# Antibody mutations against a thioredoxin-like fold protein

The target is a thioredoxin-like fold domain-containing protein from a Dehalococcoidia bacterium.

Target sequence (residues unprefixed below): MAQRELYLYVVDGCETCQRARARLESCKTIAARGTLVVRSLSEPSTKRPAALVGVPSVMLEGEIIAMGTPDCCAVGALLAAMDRE

Starting Fv (heavy chain H:, light chain L:, each numbered sequentially): VH: DVQLQESGPSLVKPSQTLSLTCSVTGDSITNGDWSWIRKFPGNRLEYMGYVDYEGYTYYNPSLKSRISITRDTSKNQYYLDLNSVTTEDTATYYCANNSLDYWGQGTLVTVSA VL: DIVLTQSPATLSVTPGNSVSLSCRASQSISYNLHWYQQKSHESPRLLIKYANTLESGIPSRFRGRGRGTRFRLSINSVETEDFGMYFCQQSLTQPYTFGGGTKLEIK

A model of the two together, with the target as the first chain:
Amino acid sequence: MAQRELYLYVVDGCETCQRARARLESCKTIAARGTLVVRSLSEPSTKRPAALVGVPSVMLEGEIIAMGTPDCCAVGALLAAMDRE
Amino acid sequence: DVQLQESGPSLVKPSQTLSLTCSVTGDSITNGDWSWIRKFPGNRLEYMGYVDYEGYTYYNPSLKSRISITRDTSKNQYYLDLNSVTTEDTATYYCANNSLDYWGQGTLVTVSA
Amino acid sequence: DIVLTQSPATLSVTPGNSVSLSCRASQSISYNLHWYQQKSHESPRLLIKYANTLESGIPSRFRGRGRGTRFRLSINSVETEDFGMYFCQQSLTQPYTFGGGTKLEIK
């Protein structure tokens, strides 16, 4: 399986973002396939990717692969779908 | 295996509230996110909204403030209320889990004077 | 909302032949595209999840492919039980949306 770096983009004070973060940080499927890195757009040093159109968003290799509060199974299935290609 | 079953009236008059129940068996509704979908005459499907495992809701903006989705965890049921219906709300209503892999059998609701 | 456009609207096929159905999204949805079959008087049945993953219990003659904005569902050697409506559905962002459907009918 490919090891992948997933970025969860959030903003401070966003309840949906907090829920998405909680769901994904506890996800063993993501931990087995790569690393989850949380990036806050509220931090001045965070560069906004050009493809980003909303938060929370999960990005992989510059592409939004999920938005909202995807659960661990959904992200795992997305990674598996990418591996099949 | 999770099973879902819709129940409620098949005929509702305009301006009334359409109220449906989804009974879930085979798993607790606190273990998932649960949705309502409707299919209009002419095969158009519309996603209406969900209630998640913590009780938070999402509603399609197309339904504005007319929709309410609630649940009763002690009965393992969740509910759809759609206010101020018109004949354009005539459809087959489905309950489903939010990943949309388990569906109820659907119930036709006709809105007519 | 993300618009899904299915083509063709109707597809006539002789059993034993193969077909391919198209779904196009108005913006990239990555792999967040799912395929359903719905026969008369039945509920939708999930066939393919996340563009290319066959749902358990679905015959292997069904195959999904695509990512981004262009997706296809293939049925190798169509059988008589395959006739009915086919819908694509996106799960990238709320509200979830469905395509307008392709009717698969006997030629």

All structures and binding outcomes here are computed predictions, and none has been measured.

## H:Tyr50→Phe + L:Tyr31→Asn

This candidate is predicted to be a far worse binder than the running best, which is the starting design. H:Tyr50 only grazes Thr69, whereas L:Tyr31 in CDR-L1 rests against Ala81, Met82 and Glu85. The candidate cannot be docked reliably. A small amide may cover that partly greasy patch poorly, but the two mutations cannot be separated.

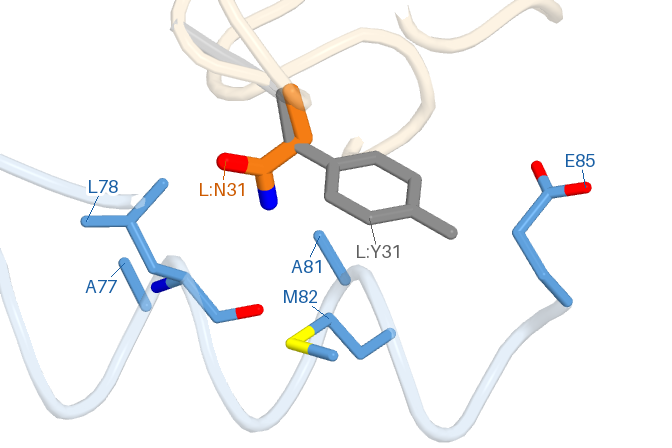
L:Tyr31→Asn near Ala81, Met82 and Glu85, with the variant laid onto the earlier pose (old side chain gray, new orange, target residues blue). The close-ups each come from a single predicted structure, whose polar contacts are dashed; some don't hold up in repeat predictions, and the text doesn't count them.

## L:Asn32→Asp + L:Leu92→Tyr

Here the predicted call is that binding is sharply down. In the running best, L:Asn32 hydrogen-bonds to the backbone of Ile65, and L:Leu92 in CDR-L3 touches Ala66 and Met67, all on a target strand. No dependable pose emerges for the candidate. Asp resembles Asn in shape but adds a charge and cannot donate a hydrogen bond, which could matter here.

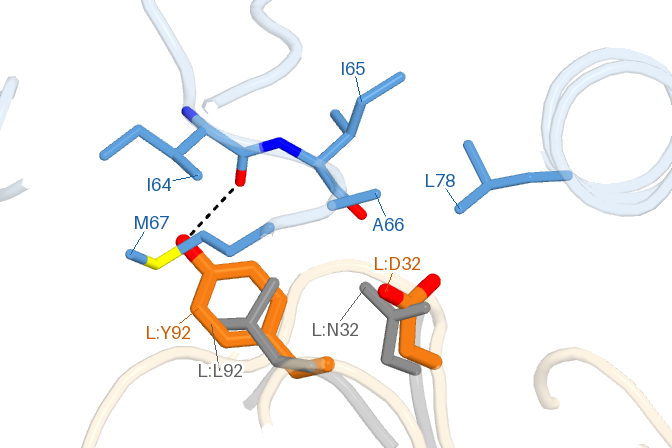
L:Asn32→Asp and L:Leu92→Tyr beside Ile64, Ile65, Ala66 and Met67.

## L:Asn52→Arg

Given L:Asn52→Arg, the model expects greatly diminished binding. This CDR-L2 Asn hydrogen-bonds to the Ala81 backbone and to Glu85 while nestling against Ala81 and Arg84. Arg makes a salt bridge with Glu85 but gives up Ala81 and Arg84. The L:Ser30 contact with Ile65 and the L:Thr53 hydrogen bond to Arg84 also go. The new charge pair apparently cannot replace a short side chain's close fit.

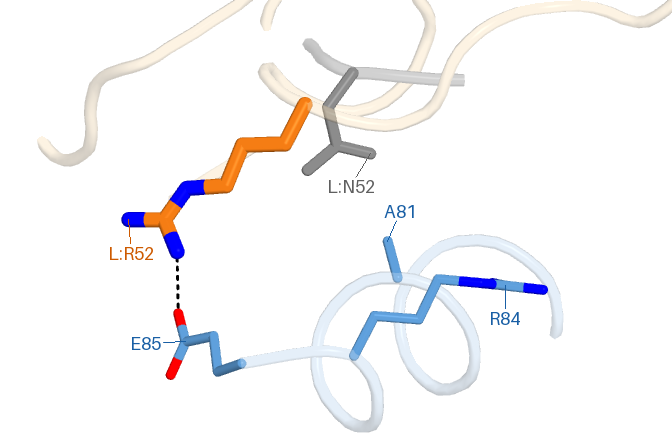
L:Asn52→Arg with Ala81, Arg84 and Glu85.

## H:Tyr53→Asp + L:Leu92→Phe

Against this target, the pair gives a better predicted binder than the running best. In CDR-H2, H:Tyr53 merely leans on Arg23, while Asp forms a salt bridge with it. L:Phe92 keeps Ala66 and Met67 and extends to Ile64 and Ile65. Charge complementarity and wider nonpolar coverage are both plausible contributors. Both mutations carry forward.

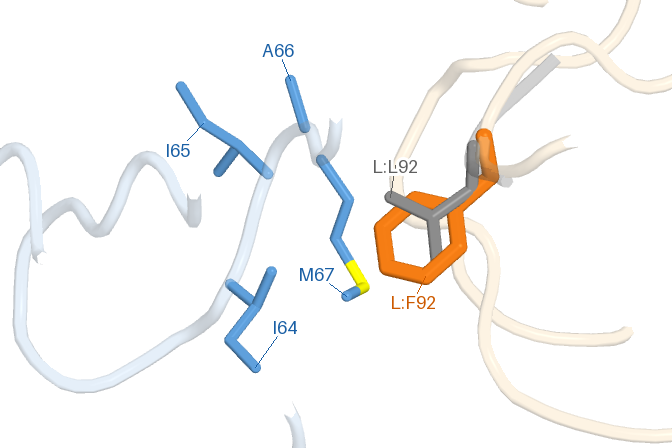
L:Leu92→Phe beside Ile64, Ile65, Ala66 and Met67.

## L:Asn32→Ser + L:Phe92→Leu

The computed verdict is that binding is far down. L:Ser32 loses the hydrogen bond to the Ile65 backbone and only brushes Ile65 and Leu78. L:Leu92 retains just Ile65 from the stretch Phe covers, and H:Asp33 ends up near the like-charged Asp71. Shrinking both side chains probably loosens the hold on the strand.

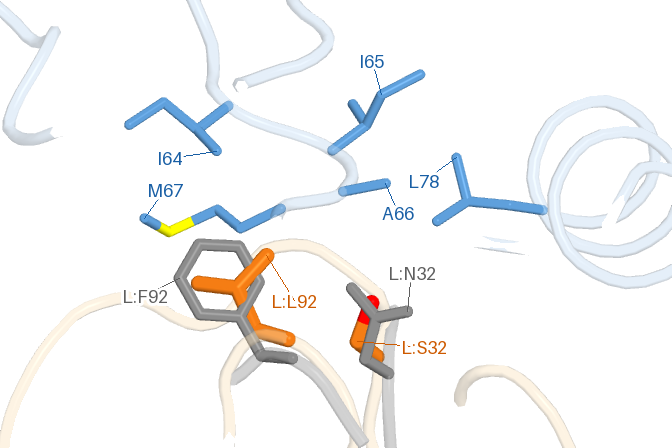
L:Asn32→Ser and L:Phe92→Leu near Ile64 through Met67 and Leu78.

## L:Asn52→Arg + L:Phe92→Val

With these mutations, the model expects much weaker binding. It finds no trustworthy pose, so neither the bond from L:Asn52 to the Ala81 backbone nor the strand coverage of L:Phe92 has a visible replacement. Val may be too short, but L:Asn52→Arg is already heavily penalized alone, so this says little about Val.

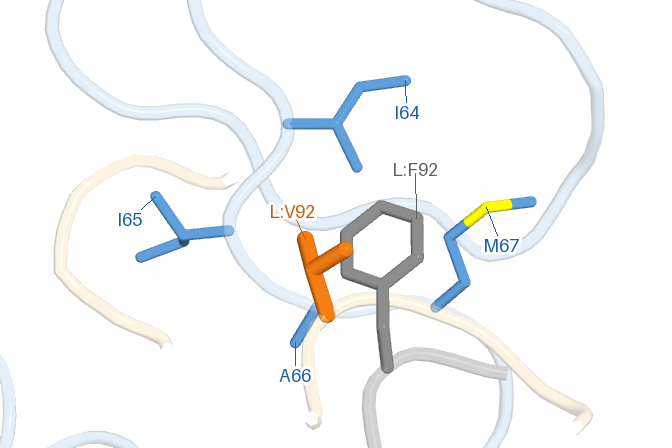
L:Phe92→Val beside Ile64, Ile65, Ala66 and Met67.

## L:Asn32→Met

The L:Asn32→Met candidate is a worse predicted binder than the running best. Met lies against Ile65 and Leu78, but the backbone hydrogen bond disappears and the pose shifts. H:Asp33 and H:Tyr50 pick up Cys73, and H:Tyr50 also meets Asp71. Meanwhile, H:Asp33 and H:Asp53 lose their salt bridges to Arg23, and H:Asp52 loses its bridge to Arg19. Because this mutation stands alone, it suggests that the Asn helps position the whole Fv.

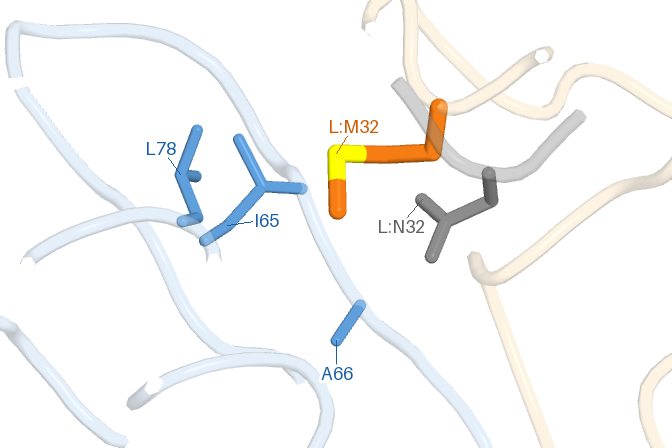
L:Asn32→Met with Ile65, Ala66 and Leu78.

## L:Tyr50→Phe + L:Phe92→Tyr

For this pair, predicted binding is steeply down. L:Tyr50 in CDR-L2 normally covers the helix face of Ala74, Ala77 and Leu78, and L:Phe92 covers Ile64 through Met67. The candidate has no reliable placement. One ring loses a hydroxyl and the other gains one, and the contacts do not explain why that costs so much.

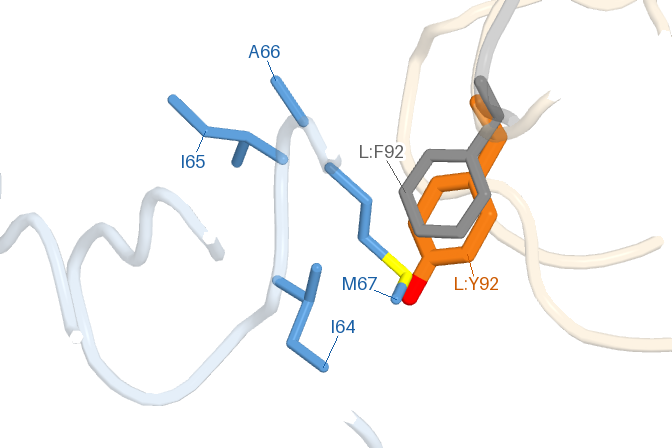
L:Phe92→Tyr beside Ile64, Ile65, Ala66 and Met67.

## L:Ser30→Phe

Given L:Ser30→Phe, the model expects improved binding. Ser in CDR-L1 touches only Ile65, whereas Phe reaches Glu63, Ile65 and Leu78, spanning strand and helix. L:Asn32 also gains contact with Leu78, and L:Asn52 gains a hydrogen bond to Arg84. The ring likely buries nonpolar surface that Ser leaves open. This candidate becomes the running best.

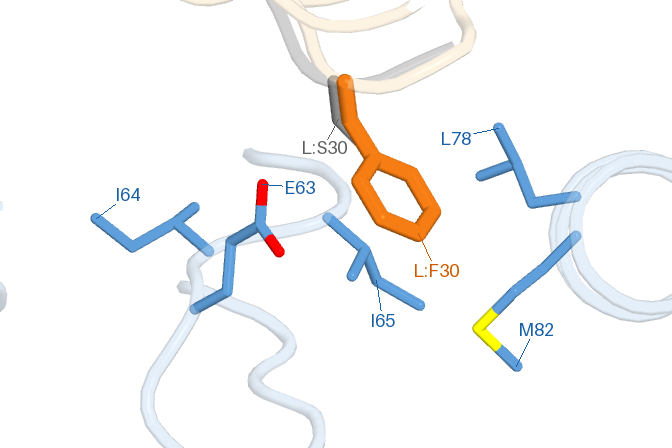
L:Ser30→Phe among Glu63, Ile64, Ile65, Leu78 and Met82.

## L:Tyr31→Asn + L:Tyr50→Trp

This candidate comes out as a much worse predicted binder than the running best. Both tyrosines sit on the same helix, L:Tyr31 over Ala81 and Met82, and L:Tyr50 over Ala74, Ala77 and Leu78. The replacements yield no credible complex. Asn may be too polar and Trp too bulky, though neither is tested alone.

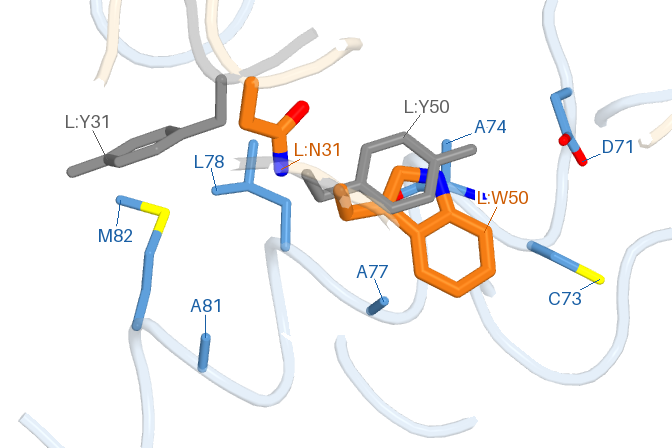
L:Tyr31→Asn and L:Tyr50→Trp near Ala74, Ala77, Leu78, Ala81 and Met82.

## L:Tyr31→Leu + L:Phe92→Met

The model's call here is that binding is up. L:Leu31 keeps Ala81 and Met82 and adds Glu85. L:Met92 covers Ile64 through Met67 as Phe does, though without the backbone-to-backbone hydrogen bond to Met67 that Phe makes in the running best. Framework residue L:Arg67 gains a salt bridge with Glu85, while L:Asn52 loses its bond to Arg84.

Neither site seems to need a ring, provided the side chain supplies enough nonpolar surface. The pair shares the credit and carries forward.

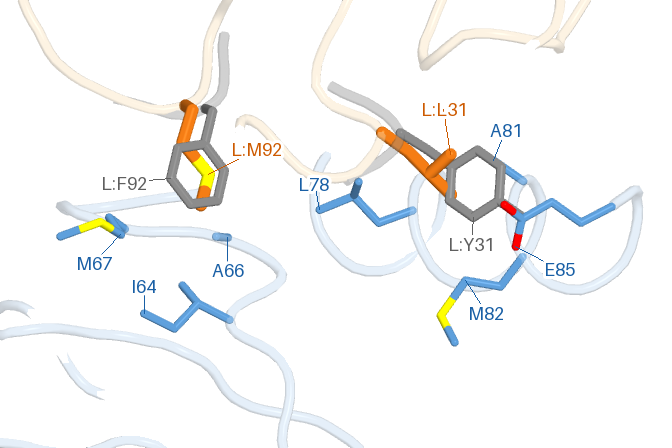
L:Tyr31→Leu and L:Phe92→Met near Ile64, Ala66, Met67, Ala81, Met82 and Glu85.

## H:Tyr50→Thr + L:Asn32→Ile

With this pair, expected binding is greatly diminished. H:Thr50 has no lasting target contact, although Tyr only skims Thr69 anyway. L:Ile32 touches Ile65 and Leu78 but lacks the backbone hydrogen bond. L:Leu31 gains Leu78, yet the salt bridges from H:Asp53 to Arg19 and from L:Arg67 to Glu63 break, and L:Met92 leaves Ile65. As with L:Met32, greasy contact appears to be a poor substitute for the amide.

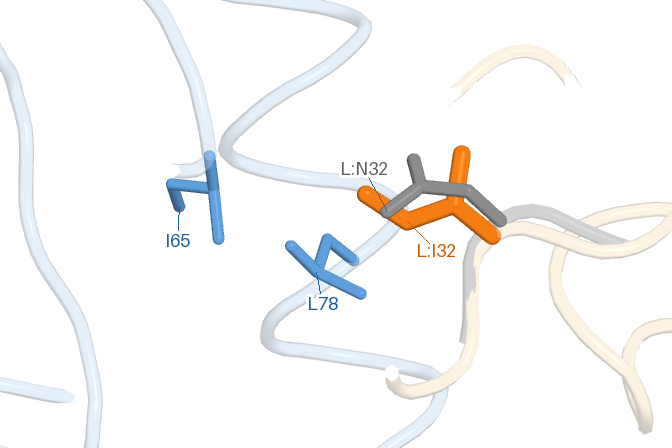
L:Asn32→Ile with Ile65 and Leu78, with the old binder laid onto the new pose.

## L:Phe30→Trp + L:Met92→Glu

Relative to the running best, this candidate is predicted to bind far worse. L:Phe30 by now contacts Glu63, Ile65, Leu78 and Met82, while L:Met92 lies along Ile64 through Met67. The model cannot settle on a pose for the replacements. Trp might overfill its site, and Glu would put a charge against nonpolar side chains, so either could be responsible.

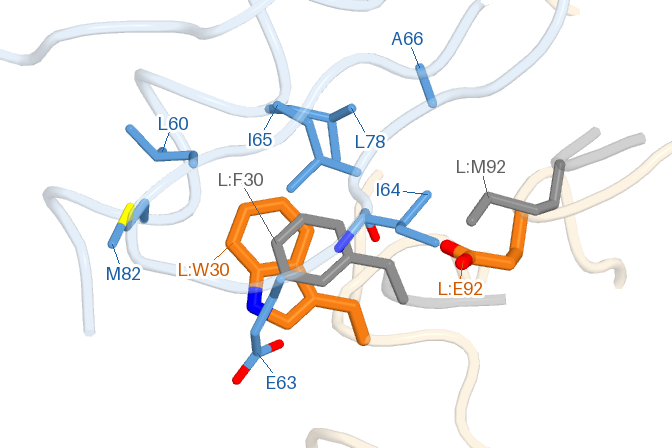
L:Phe30→Trp and L:Met92→Glu near Glu63 through Ala66, Leu78 and Met82.

## L:Asn32→Ala + L:Tyr50→Leu

The prediction for this pair is that binding is well down, by a large margin. L:Ala32 makes no persistent contact, forfeiting both the Ile65 hydrogen bond and Leu78. L:Leu50 keeps Ala77 and Leu78 but trades Ala74 for Ala81, which L:Asn52 stops resting against. The missing amide is a likely cause, so Leu cannot be judged separately.

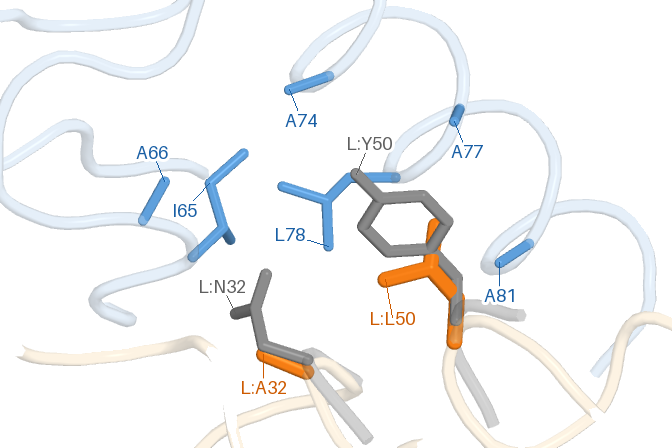
L:Asn32→Ala and L:Tyr50→Leu near Ile65, Ala74, Ala77, Leu78 and Ala81.

## L:Asn32→Asp + L:Tyr50→Asp

Given these two aspartates, the model expects severely reduced binding and offers no convincing pose. They replace the residue that bonds to the Ile65 backbone and the one that covers Ala74, Ala77 and Leu78. Burying carboxylates against such uncharged surface would probably cost hydration with little in return.

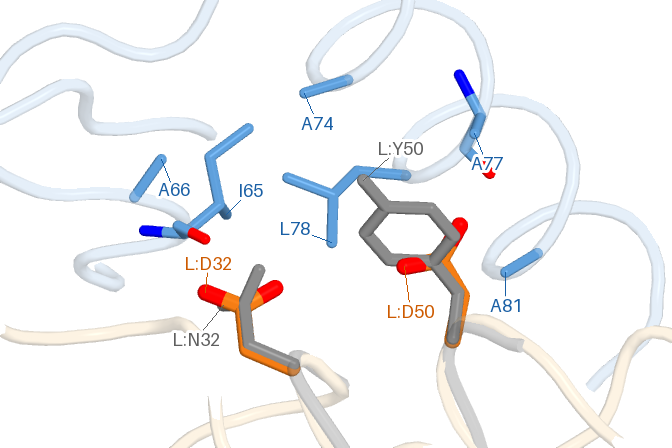
L:Asn32→Asp and L:Tyr50→Asp near Ile65, Ala74, Ala77 and Leu78, with the variant laid onto the earlier pose.

## H:Asp52→Gly

The H:Asp52→Gly candidate is predicted to be about as good a binder as the running best. Gly drops this CDR-H2 position's salt bridge with Arg19, and H:Glu54 loses its own. However, H:Asp33 now pairs with Arg19, H:Tyr50 hydrogen-bonds to it, and H:Tyr56 touches Glu15. The neighbors seem able to compensate. The running best keeps Asp.

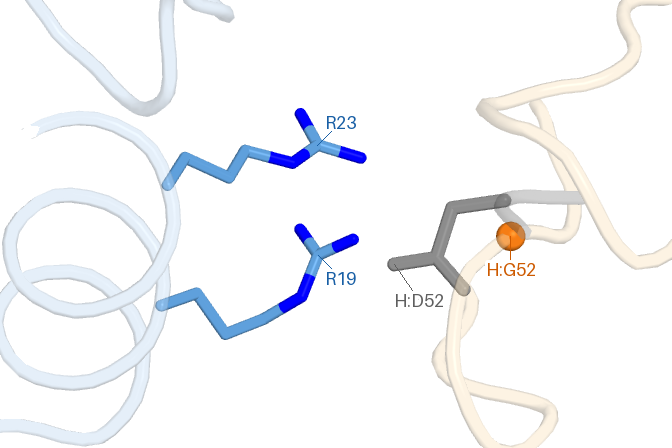
H:Asp52→Gly with Arg19 and Arg23.

## L:Tyr50→Met

The computed call for L:Tyr50→Met is that binding is essentially flat. Met covers Ala74, Ala77 and Leu78 just as Tyr does, although H:Asp33 comes near the like-charged Asp71. This suggests that neither the ring nor the hydroxyl is indispensable when the patch stays covered. The running best retains Tyr.

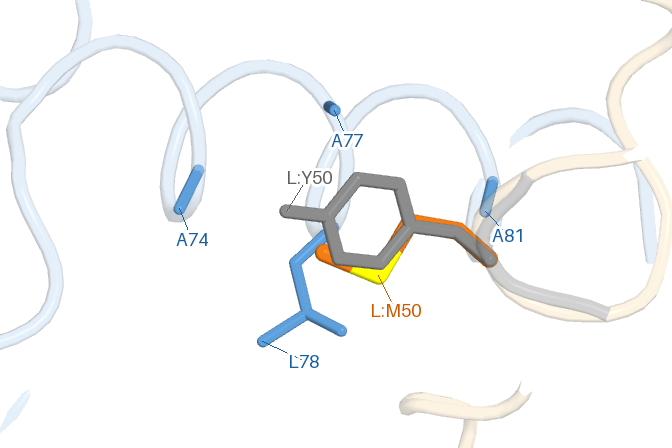
L:Tyr50→Met beside Ala74, Ala77, Leu78 and Ala81.

## The final design

The overall best carries H:Tyr53→Asp + L:Ser30→Phe + L:Tyr31→Leu + L:Leu92→Met. It is predicted to bind far better than the starting design, with a confidently modelled interface.

Final sequence: VH: DVQLQESGPSLVKPSQTLSLTCSVTGDSITNGDWSWIRKFPGNRLEYMGYVDDEGYTYYNPSLKSRISITRDTSKNQYYLDLNSVTTEDTATYYCANNSLDYWGQGTLVTVSA VL: DIVLTQSPATLSVTPGNSVSLSCRASQSIFLNLHWYQQKSHESPRLLIKYANTLESGIPSRFRGRGRGTRFRLSINSVETEDFGMYFCQQSMTQPYTFGGGTKLEIK

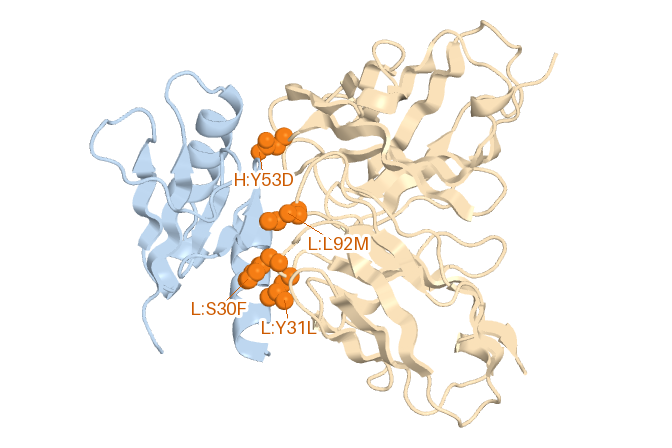
The whole final complex, with the target pale blue, the binder pale orange and side chains that differ from the start as orange spheres.

## What this target wants from a binder

The predictions favor generous nonpolar coverage of the Ile64 to Met67 strand and the helix beside it. L:Phe30 bridges the two and is the only gain traced to a single mutation. Leu at L:31 suits Ala81 and Met82, and Met or Phe at L:92 suits the strand, though those gains come in pairs. Tyr or Met at L:50 covers Ala74, Ala77 and Leu78.

They also favor keeping the short amides that bond to the target's backbone, L:Asn32 at Ile65 and L:Asn52 at Ala81. Every candidate replacing either has weaker predicted binding, including the single mutations L:Asn32→Met and L:Asn52→Arg.

At the edges, the predictions favor complementary charge. H:Asp33, H:Asp52, H:Asp53 and H:Glu54 surround Arg19 and Arg23, with H:Asp52 individually dispensable, while L:Arg67 pairs with Glu63 and Glu85.

Avoid trading a backbone hydrogen bond for extra bulk or a new salt bridge. Acids at L:32, L:50 or L:92, Asn at L:31, Tyr or Val at L:92, and Trp at L:30 or L:50 also look unfavorable, although each appears only alongside another mutation.